Design review: a nanobody against the RelE/StbE mRNA interferase of Bacillota

The binder covers a mostly helical face of the target. Two helical stretches, K11 to A18 and P22 to Q34, supply most of the surface, and the edge of a strand, I7 to I9, runs alongside. The face is mixed in character. I7, I9, A14, L17, A29 and I32 offer nonpolar ground, while K15, K26 and R30 bring positive charge, and E23 is an acidic spot among them. The target is an mRNA interferase of the RelE/StbE type, a toxin family that cuts messenger RNA; the sequence used here may be one domain of it.

Every structure and every effect on binding described here was computed, the latter from how a structure prediction model judged the interface, and nothing was measured.

Target sequence: MKKTHKIIIEKKAAKFLASQPPEQQKRLARAISQLPEGNVIPLKGYKSLYRLRVGDYRIIFTIKENELLILVLSIGNRGDVYKKL

The binder is a nanobody, numbered sequentially along the chain shown rather than by an antibody scheme.

Starting binder: QVQLQESGGGLVQAGGSLRLSCAVSGITFRNYDFYWYRQAPGKQRELVAIILIDGVELYADSAKGRFTISRDNTKNTVYLQMDNLKPEDTAVYYCNAVDDKNDYWGQGTQVTVSS

The two are predicted to dock like this:
């Protein structure tokens, strides 16, 4: 049986998500719901950060293994998502 | 005609609980993702929680561990159970239905948490 991580969207990421057109909100929410699965890589230069790619979007998240928790820290377009880390 | 009608708000003391409901008509309920948002006076509207078509729940950090979103496809109703309420939870709470094309909103229900 797979353990399901609880997914929490931090304030900045939630604000970005809410600002997107409905089609993209649905696409992003679905992709987030499937974390840690998807087009995911470790973020270079950071020990505990990962990047999920969804089309032109990038989603930065971290995993807290002891709590079975995923924190979505930032959502943005490719270059912009790194400016607020 | 699409209608989202929130109810269940009111005045509650800090530490208390409320359950909000969003009754939905005019759409095929099971085909929509649902969001709860809130907006306090003078602040921007902010996400509280999301429930997807398949029942998967996503939460904003402010709701972590205190709020629970749910849906009942037989009653065409979305719920937000709010526990351990704090004065900063005071806001108008809005139900929002989203599919690939559409973005429908309710009128909101007032939640007031007194200290």
């Amino acid at each position: 049986m797979k353990k399901t991580h609880k997914i929490i969207i931090e304030k900045k990421a939630a604000k970005f998500l809410a600002s997107q057109p409905p089609e993209q909100q649905k696409r992003l929410a679905r992709a987030i719901s499937q974390l840690p699965e998807g087009n995911v890589i470790p973020l270079k230069g950071y020990k505990s950060l990962y990047r999920l790619r969804v089309g032109d979007y990038r989603i930065i998240f971290t995993i807290k293994e002891n709590e079975l928790l995923i924190l979505v820290l930032s959502i943005g377009n490719r270059g912009d998502v790194y400016k607020k880390l | 005609q699409v209608q989202l009608q929130e109810s269940g708000g009111g005045l509650v003391q800090a530490g208390g609980s409320l359950r909000l409901s969003c009754a939905v008509s005019g759409i095929t309920f099971r085909n929509y993702d649902f969001y709860w948002y809130r907006q306090a006076p003078g602040k921007q509207r902010e996400l509280v929680a999301i429930i997807l078509i398949d029942g998967v729940e996503l939460y904003a950090d402010s709701a972590k561990g205190r709020f629970t979103i749910s849906r009942d496809n037989t009653k065409n109703t979305v719920y937000l159970q709010m526990d351990n309420l704090k004065p900063e939870d005071t806001a108008v709470y809005y139900c929002n239905a989203v599919d690939d094309k559409n973005d429908y909103w309710g009128q909101g229900t007032q939640v007031t948490v007194s200290s």

In the starting model, CDR2 did much of the work. L58 sat among the target's I7, I9, A29, I32 and S33, L52 lay against A29 and R30, and the backbone of Y59 paired with the strand at I7 and I9. D54 formed a salt bridge with R30. In CDR3, D100 formed one with K26, and V98 and D103 rested on P22. The framework added Y37 against A18, L47 against A14, K64 against I8, a hydrogen bond from Q44 to K15, and backbone pairing between D61 and I9. Each step below applied one or more mutations to the current lead, which at first was this starting binder.

1. The first mutation was E57->P, in CDR2. E57 made no lasting contact with the target, although its neighbors V56 and L58 both did. The binder with E57->P was predicted to underperform the current lead, so the starting binder stayed in place. The model could not settle on a trustworthy placement for the variant, which leaves no new contacts to read. Proline stiffens a backbone, and that may have disturbed this loop, but the contacts themselves do not explain the result.

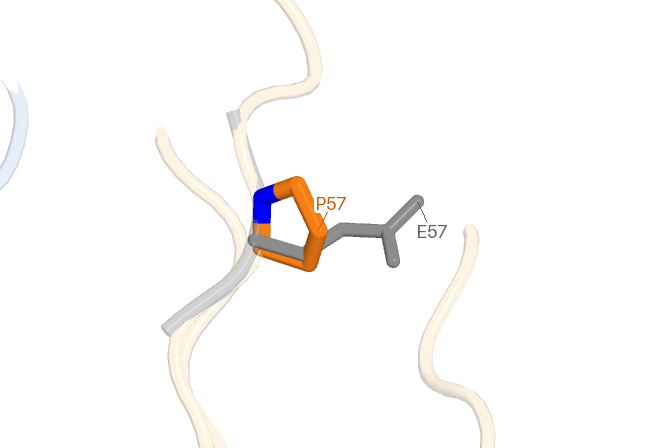
E57->P in CDR2, old side chain in gray and new one in orange, laid onto the earlier pose, with no target residue (blue elsewhere) close enough to draw. Throughout, dashed lines are the polar contacts of just the one model drawn; only those that persist from model to model count as bonds in the text.

2. Next came Y35->R, in CDR1. Y35 lay at the margin of the interface, with only light contact to the target's Q25, K26 and A29. Given Y35->R, the variant was expected to fall short of the current lead in binding the target, and the starting binder was kept. R35 did find a partner, with a hydrogen bond to Q25 and close contact along the same residue. The likely cost is charge: arginine adds a positive group beside K26, where the target is already positive.

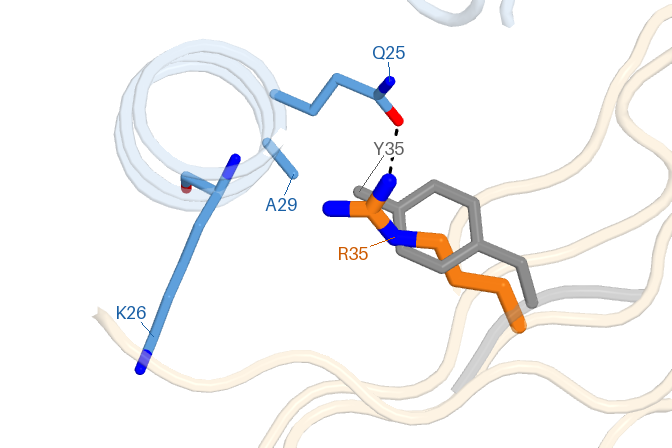
Y35->R in CDR1, with the target's Q25, K26 and A29.

3. Two neighboring CDR2 mutations were made together, L58->V and Y59->F. L58 was the broad nonpolar contact to I7, I9, A29, I32 and S33, and Y59 held the strand at I7 and I9 through its backbone. The L58->V, Y59->F variant showed about unchanged predicted binding, so the lead did not move. The model had placed the binder differently, however. V58 now lay against the target's A14 and L17, and F59 only grazed A14. With the whole pose altered, the contacts cannot show what either mutation did by itself.

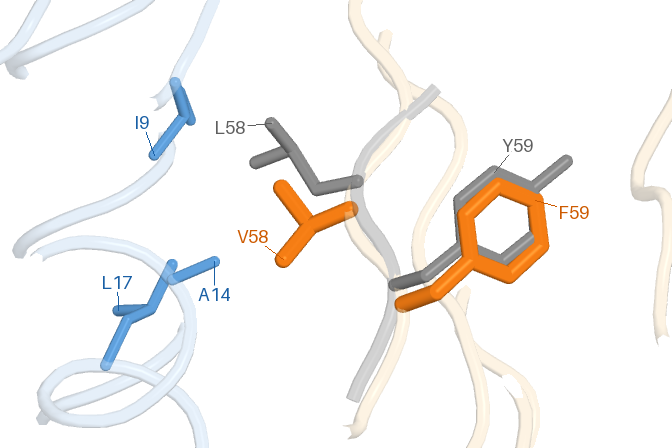
L58->V and Y59->F in CDR2, with the old binder laid onto the new pose and the target's I9, A14 and L17.

4. D33->F, in CDR1, replaced an acid with a large aromatic. D33 made slight contact with the target's K26, and R30 was nearby. Logged D33->F. Predicted affinity for the target: much worsened. The starting binder remained the lead. No reliable placement emerged, so the new contacts are unknown. A reasonable inference is that this positive patch lost a useful negative charge and got nothing equivalent from phenylalanine.

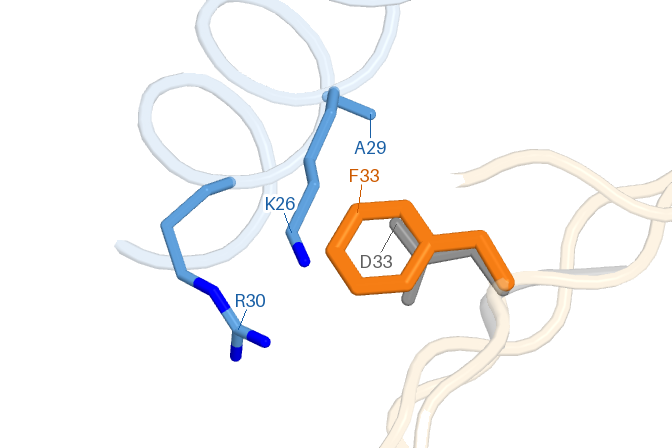
D33->F in CDR1, laid onto the earlier pose, with the target's K26, A29 and R30.

5. V56->N and L58->W were tried together in CDR2. V56 sat against the target's S33, and L58 filled the nonpolar area formed by I7, I9, A29 and I32, also reaching S33. The binder with V56->N and L58->W was predicted to underperform the current lead by a wide margin, and it was set aside. The model gave no dependable pose. Tryptophan is much larger than leucine and may have been too big for this site, but the two mutations were not separated, so N56 could share the blame.

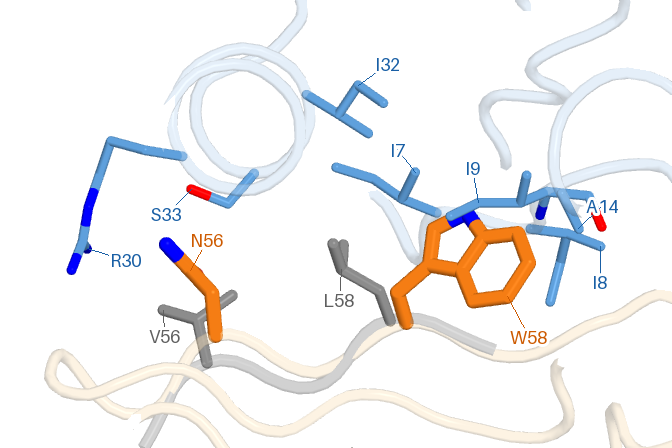
V56->N and L58->W in CDR2, laid onto the earlier pose, with the target's I7, I8, I9, A14, R30, I32 and S33.

6. This step paired E57->P with a CDR3 mutation, V98->L. E57 had no lasting contact in the lead, and V98 rested on the target's P22. Given E57->P and V98->L, the variant was expected to surpass the current lead in binding the target by a large margin, and it became the new lead. L98 reached Q25 as well as P22, and L52 gained S33. In exchange, L52 gave up A29, K64 gave up I8 and D103 gave up P22. The longer nonpolar side chain plausibly helped by covering more surface. Since E57->P alone had been predicted to weaken the starting binder, the gain belongs to the pair, with L98 probably important to it.

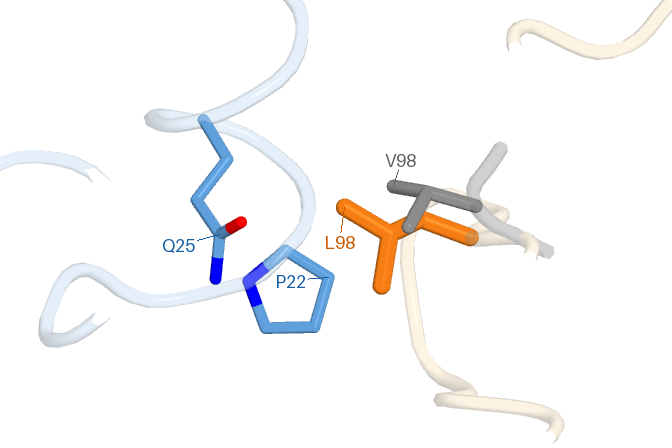
V98->L in CDR3, from the variant that also carries E57->P, with the target's P22 and Q25.

7. D103->S followed, near the end of CDR3. In the new lead, D103 no longer held any lasting contact with the target. The D103->S variant showed better predicted binding, and the mutation was carried forward. S103 did not touch the target either; the changes came from its neighbors. L98 extended its contact to K26, and the backbone of D100 formed a hydrogen bond with the backbone of E23. One possible reason is that taking a negative charge out of an acid-rich loop let that loop settle more easily near E23.

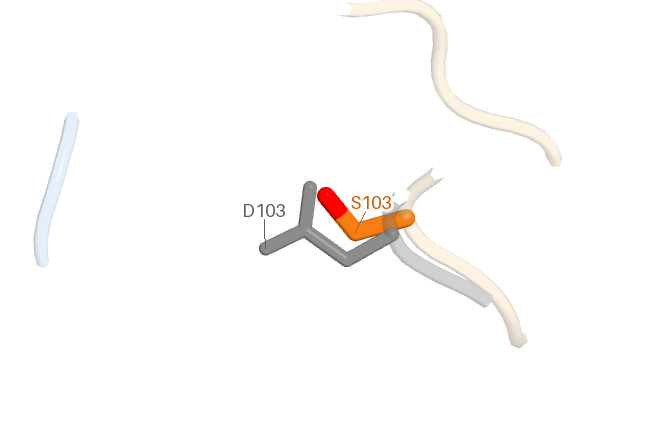
D103->S in CDR3, with no target residue close enough to draw.

8. Y59->F was now tested alone. Y59 paired backbone to backbone with the target's I7 and I9, and its side chain had no listed contact. Logged Y59->F. Predicted affinity for the target: maintained, to within about the same level. The lead stayed as it was. F59 kept both backbone hydrogen bonds. That fits the chemistry, because the mutation removes only a side-chain hydroxyl and leaves the pairing groups alone.

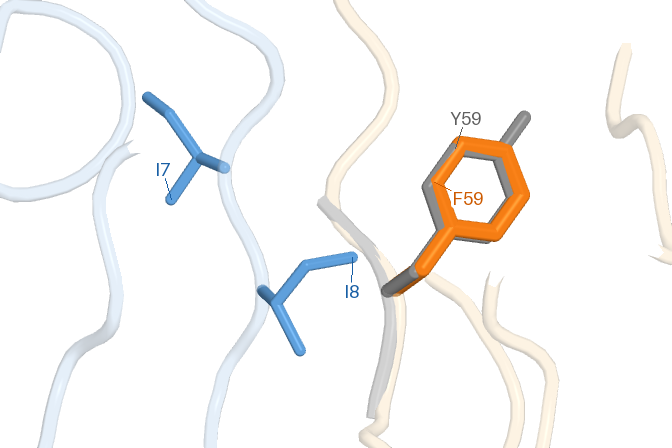
Y59->F in CDR2, with the target's I7 and I8.

9. L52->S shortened a nonpolar CDR2 side chain. L52 lay across the target's R30 and S33. The binder with L52->S was predicted to underperform the current lead badly, and the lead was kept. The binder also took up a different pose, with S52 against the target's Y46, away from the original site. Serine is small and polar, so it probably could not replace the nonpolar cover that leucine gave the helix.

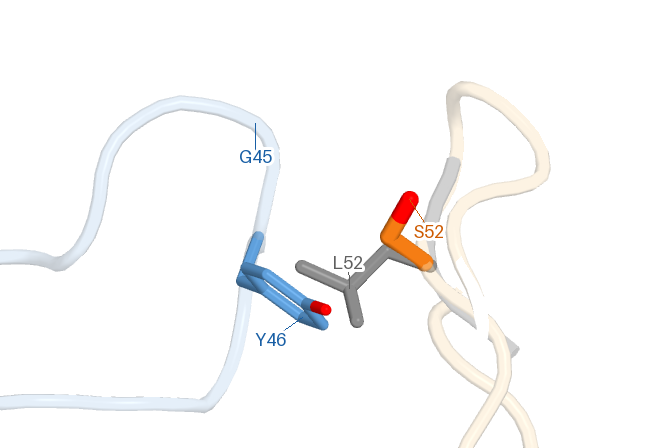
L52->S in CDR2, with the old binder laid onto the new pose and the target's G45 and Y46.

10. D100->E kept the charge in CDR3 but lengthened the side chain. D100 formed a salt bridge with the target's K26 and a backbone hydrogen bond with E23. Given D100->E, the variant was expected to roughly equal the current lead in binding the target, so nothing was carried forward. Both of those contacts were gone from the new model, and E100 instead brought its negative charge close to the target's E23. That looks less favorable on paper, and the contacts do not explain why the prediction held steady.

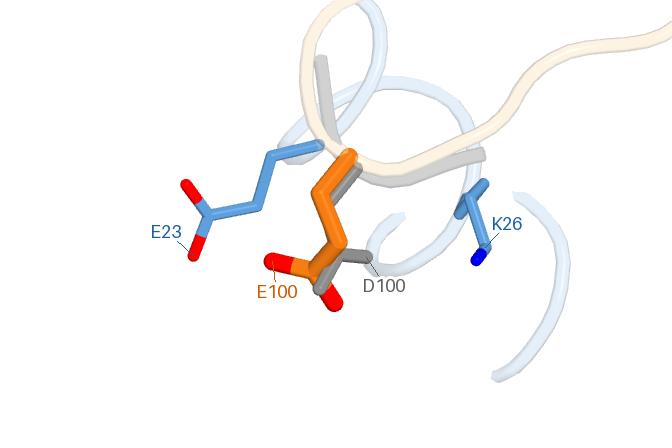
D100->E in CDR3, with the target's E23 and K26.

11. I50->D placed an acid at the inner end of CDR2. I50 made only light contact with the target's L17 and A29, both nonpolar. The I50->D variant showed far poorer predicted binding, and the lead stood. No pose could be trusted, so there are no replacement contacts to describe. The probable reason is polarity: a charged side chain facing nonpolar neighbors loses its contact with water and gains little in return.

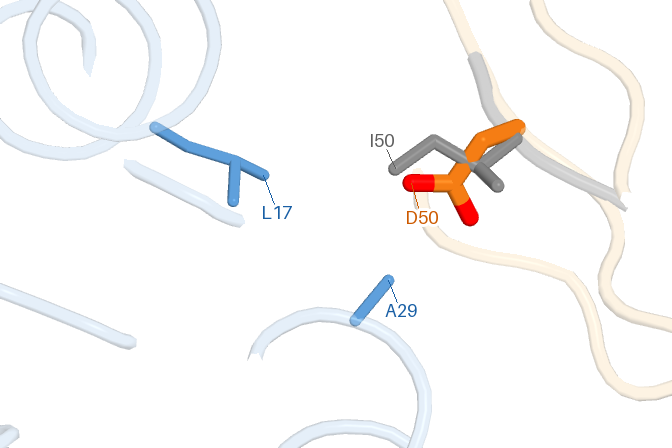
I50->D in CDR2, laid onto the earlier pose, with the target's L17 and A29.

12. L52->H returned to the leucine that lay over the target's R30 and S33. Logged L52->H. Predicted affinity for the target: worsened. The lead was unchanged. H52 still reached both R30 and S33, but the neighboring L58 lost its contact with A29. Histidine is more polar than leucine, so it probably made a weaker nonpolar cover even while touching the same residues.

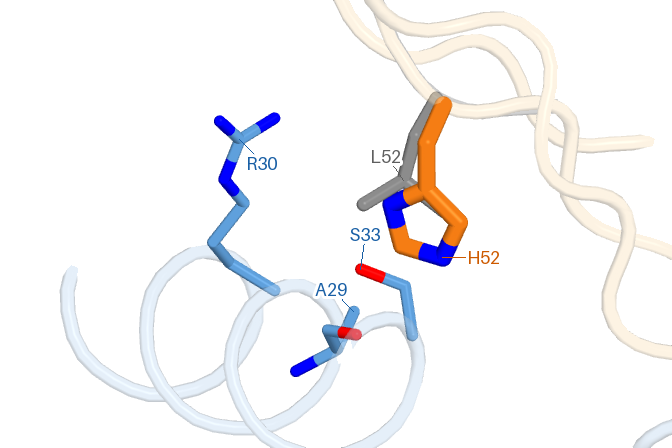
L52->H in CDR2, with the target's A29, R30 and S33.

13. D99->E and D100->T were made together in CDR3. D99 lightly touched the target's P22, E23 and K26, while D100 held E23 through its backbone and K26 through a salt bridge. The binder with D99->E and D100->T was predicted to match the current lead, more or less, and the lead was retained. E99 kept faint contact with P22 and K26. T100 kept the backbone hydrogen bond with E23 and also lay against that residue. L52 lost S33, but D33 in CDR1 formed a new salt bridge with K26. That may be why the loss of D100's charge cost so little: another acid took over its partner.

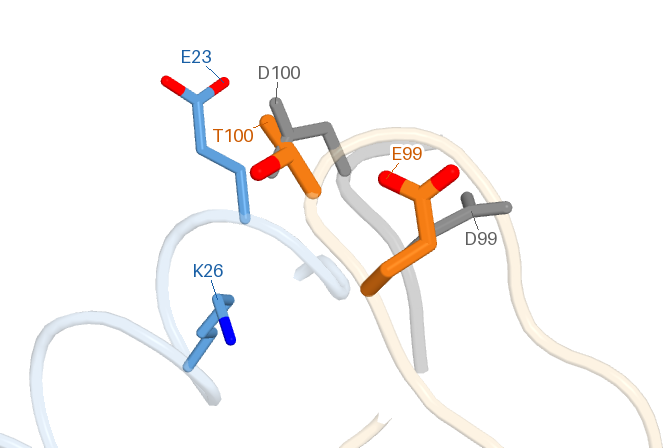
D99->E and D100->T in CDR3, with the target's E23 and K26.

14. L98->F and D99->K came as a pair. L98 was the main nonpolar contact of CDR3, covering the target's P22, Q25 and K26, and D99 lightly touched P22, E23 and K26. Given L98->F and D99->K, the variant was expected to fall far short of the current lead in binding the target, and it was dropped. The model offered no pose worth interpreting. Phenylalanine's bulk and lysine's positive charge near K26 are both plausible problems, and this step cannot tell them apart.

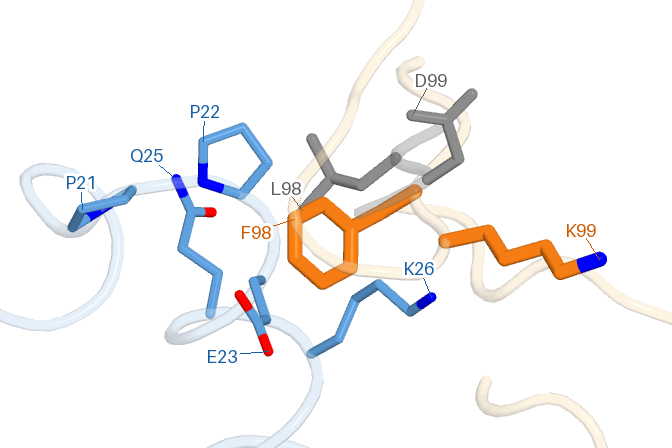
L98->F and D99->K in CDR3, laid onto the earlier pose, with the target's P21, P22, E23, Q25 and K26.

15. D99->K was then made alone, with L98 kept. D99 had the same light contacts with P22, E23 and K26. The D99->K variant showed about unchanged predicted binding, and the lead stayed put. K99 settled on nothing in the target, as might be expected of a lysine facing K26. L98 lost K26, and D100 lost its salt bridge there. Against that, L52 gained A29, K101 gained E23 and S103 gained P22. Lysine at 99 was therefore tolerated by itself, which points to F98, alone or in combination with K99, as the likelier source of the previous loss.

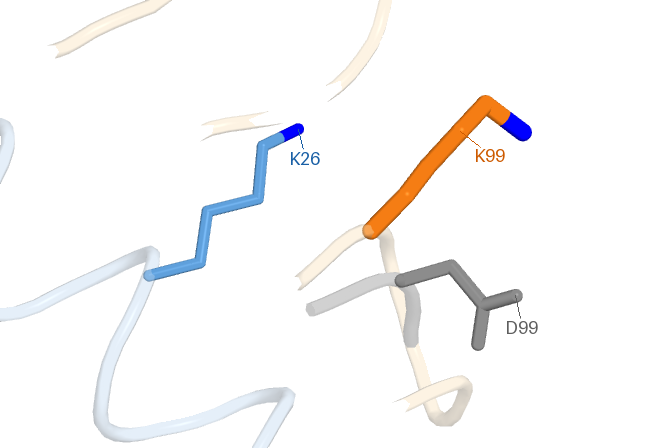
D99->K in CDR3, with the target's K26.

16. L58->F and Y59->W enlarged two adjacent CDR2 side chains. L58 covered the target's I7, I9, A29, I32 and S33, and Y59 paired with the strand through its backbone. Logged L58->F and Y59->W. Predicted affinity for the target: worsened. The lead held. Oddly, the contacts increased. F58 touched everything L58 had, and W59 kept the backbone pairing and added K6 and I8. D33 formed a salt bridge with R30, while Y35 lay against Q25 and Y37 hydrogen-bonded to it. The contacts do not account for the drop. Crowding by two larger aromatics is a possibility, but neither was tested alone.

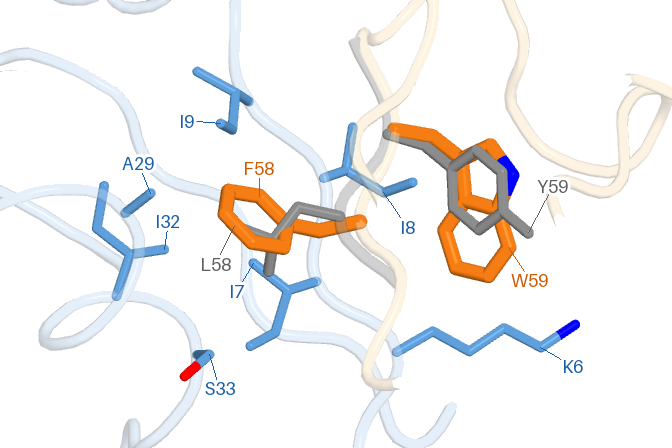
L58->F and Y59->W in CDR2, with the target's K6, I7, I8, I9, A29, I32 and S33.

17. D99->I put a nonpolar side chain where D99 had made its light contacts with the target's P22, E23 and K26. The binder with D99->I was predicted to come out about level with the current lead, so the mutation was not carried forward. I99 only brushed K26. D100 lost both its salt bridge with K26 and its backbone pairing with E23, but its backbone formed a hydrogen bond to K26, and K101 moved against E23. Since D99 had contributed little direct contact, changing its character probably mattered little.

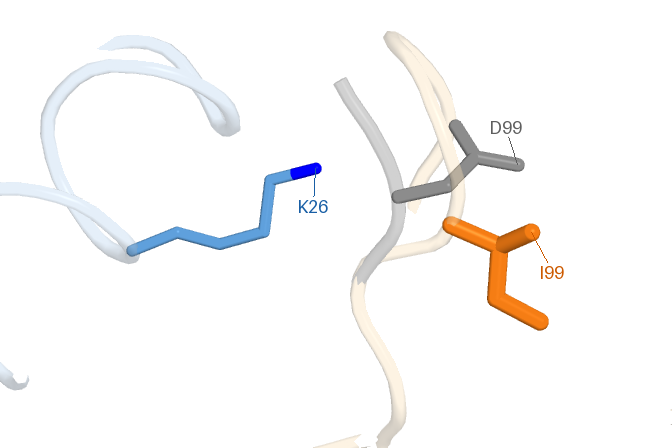
D99->I in CDR3, with the target's K26.

18. L58->I was a change of shape at nearly constant size. L58 touched the target's I7, I9, A29, I32 and S33. Given L58->I, the variant was expected to surpass the current lead in binding the target, and it became the new lead. I58 kept I7, I9, I32 and S33 but released A29, which L52 picked up. D33 also formed a salt bridge with R30. Isoleucine is as nonpolar as leucine but branches closer to the backbone, and that shape may suit this site while leaving its neighbors better placed.

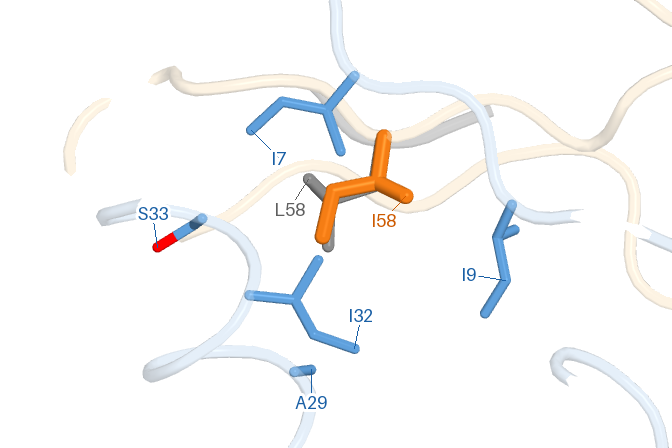
L58->I in CDR2, with the target's I7, I9, A29, I32 and S33.

19. The last mutation, D33->Q, removed the charge from a CDR1 residue that now lay against the target's R30 and formed a salt bridge with it. The D33->Q variant showed far poorer predicted binding, and the lead was kept. The pose shifted, and Q33 came to rest on K26 instead. Glutamine is polar but neutral, so it cannot form the salt bridge. Losing that negative charge is the likeliest cause, and the same reasoning fits the earlier phenylalanine at this position.

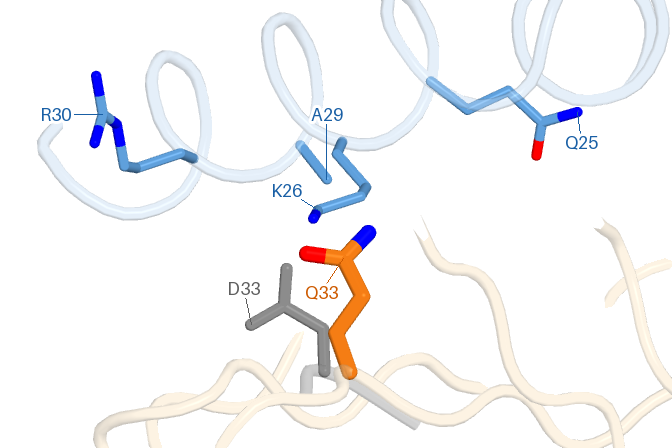
D33->Q in CDR1, with the target's Q25, K26, A29 and R30.

The best design of the series is therefore the starting binder with E57->P, V98->L, D103->S and L58->I. It was predicted to bind far better than the starting binder, and the model was confident of its interface. Whether it binds in reality is unknown.

Final binder: QVQLQESGGGLVQAGGSLRLSCAVSGITFRNYDFYWYRQAPGKQRELVAIILIDGVPIYADSAKGRFTISRDNTKNTVYLQMDNLKPEDTAVYYCNALDDKNSYWGQGTQVTVSS

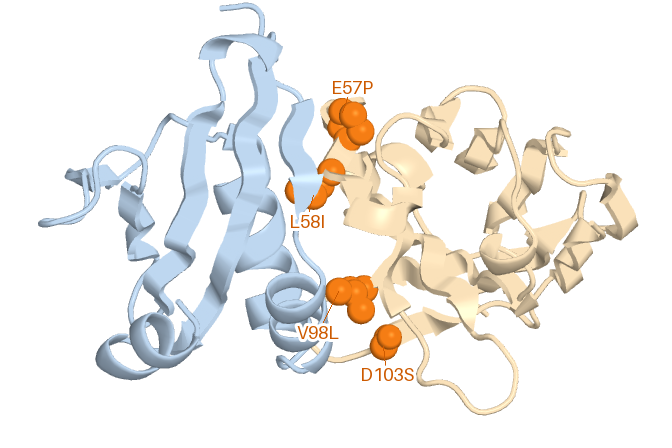
The whole final complex, target in pale blue and binder in pale orange, with the side chains that differ from the start shown as orange spheres.

What this target wants from a binder, as far as the predictions go, is a nonpolar core with acids placed around it. At position 58, facing I7, I9 and I32, they favor a medium-sized aliphatic side chain, with isoleucine ahead of leucine. Valine held level only alongside Y59->F and in a different pose. Tryptophan and phenylalanine each appeared in a losing pair, so the case against aromatics there is suggestive, not settled. Position 52 favors leucine over the helix at A29, R30 and S33; serine and histidine both lost ground. Position 50 should stay nonpolar, since an acid there was heavily penalized.

Position 98 favors leucine, reaching P22, Q25 and K26. Its gain over valine came together with E57->P, and phenylalanine failed only in company with D99->K. Proline at 57 is best treated as part of that combination, because alone in the starting binder it was unfavorable.

For charge, the clearest preference is an acid at 33, near K26 and R30: neither phenylalanine nor glutamine could stand in for it. Extra positive charge beside K26 is a risk, as arginine at 35 suggested, though lysine at 99 was tolerated. Positions 99 and 100 look forgiving, and aspartate at 100 is useful without being essential. Serine was preferred to aspartate at 103.

At 59, what seems to matter is the backbone pairing with I7 and I9, which phenylalanine preserved. The framework contacts from Y37, Q44, L47, D61 and K64 were never mutated, so they are sensible to keep, but their individual worth remains untested.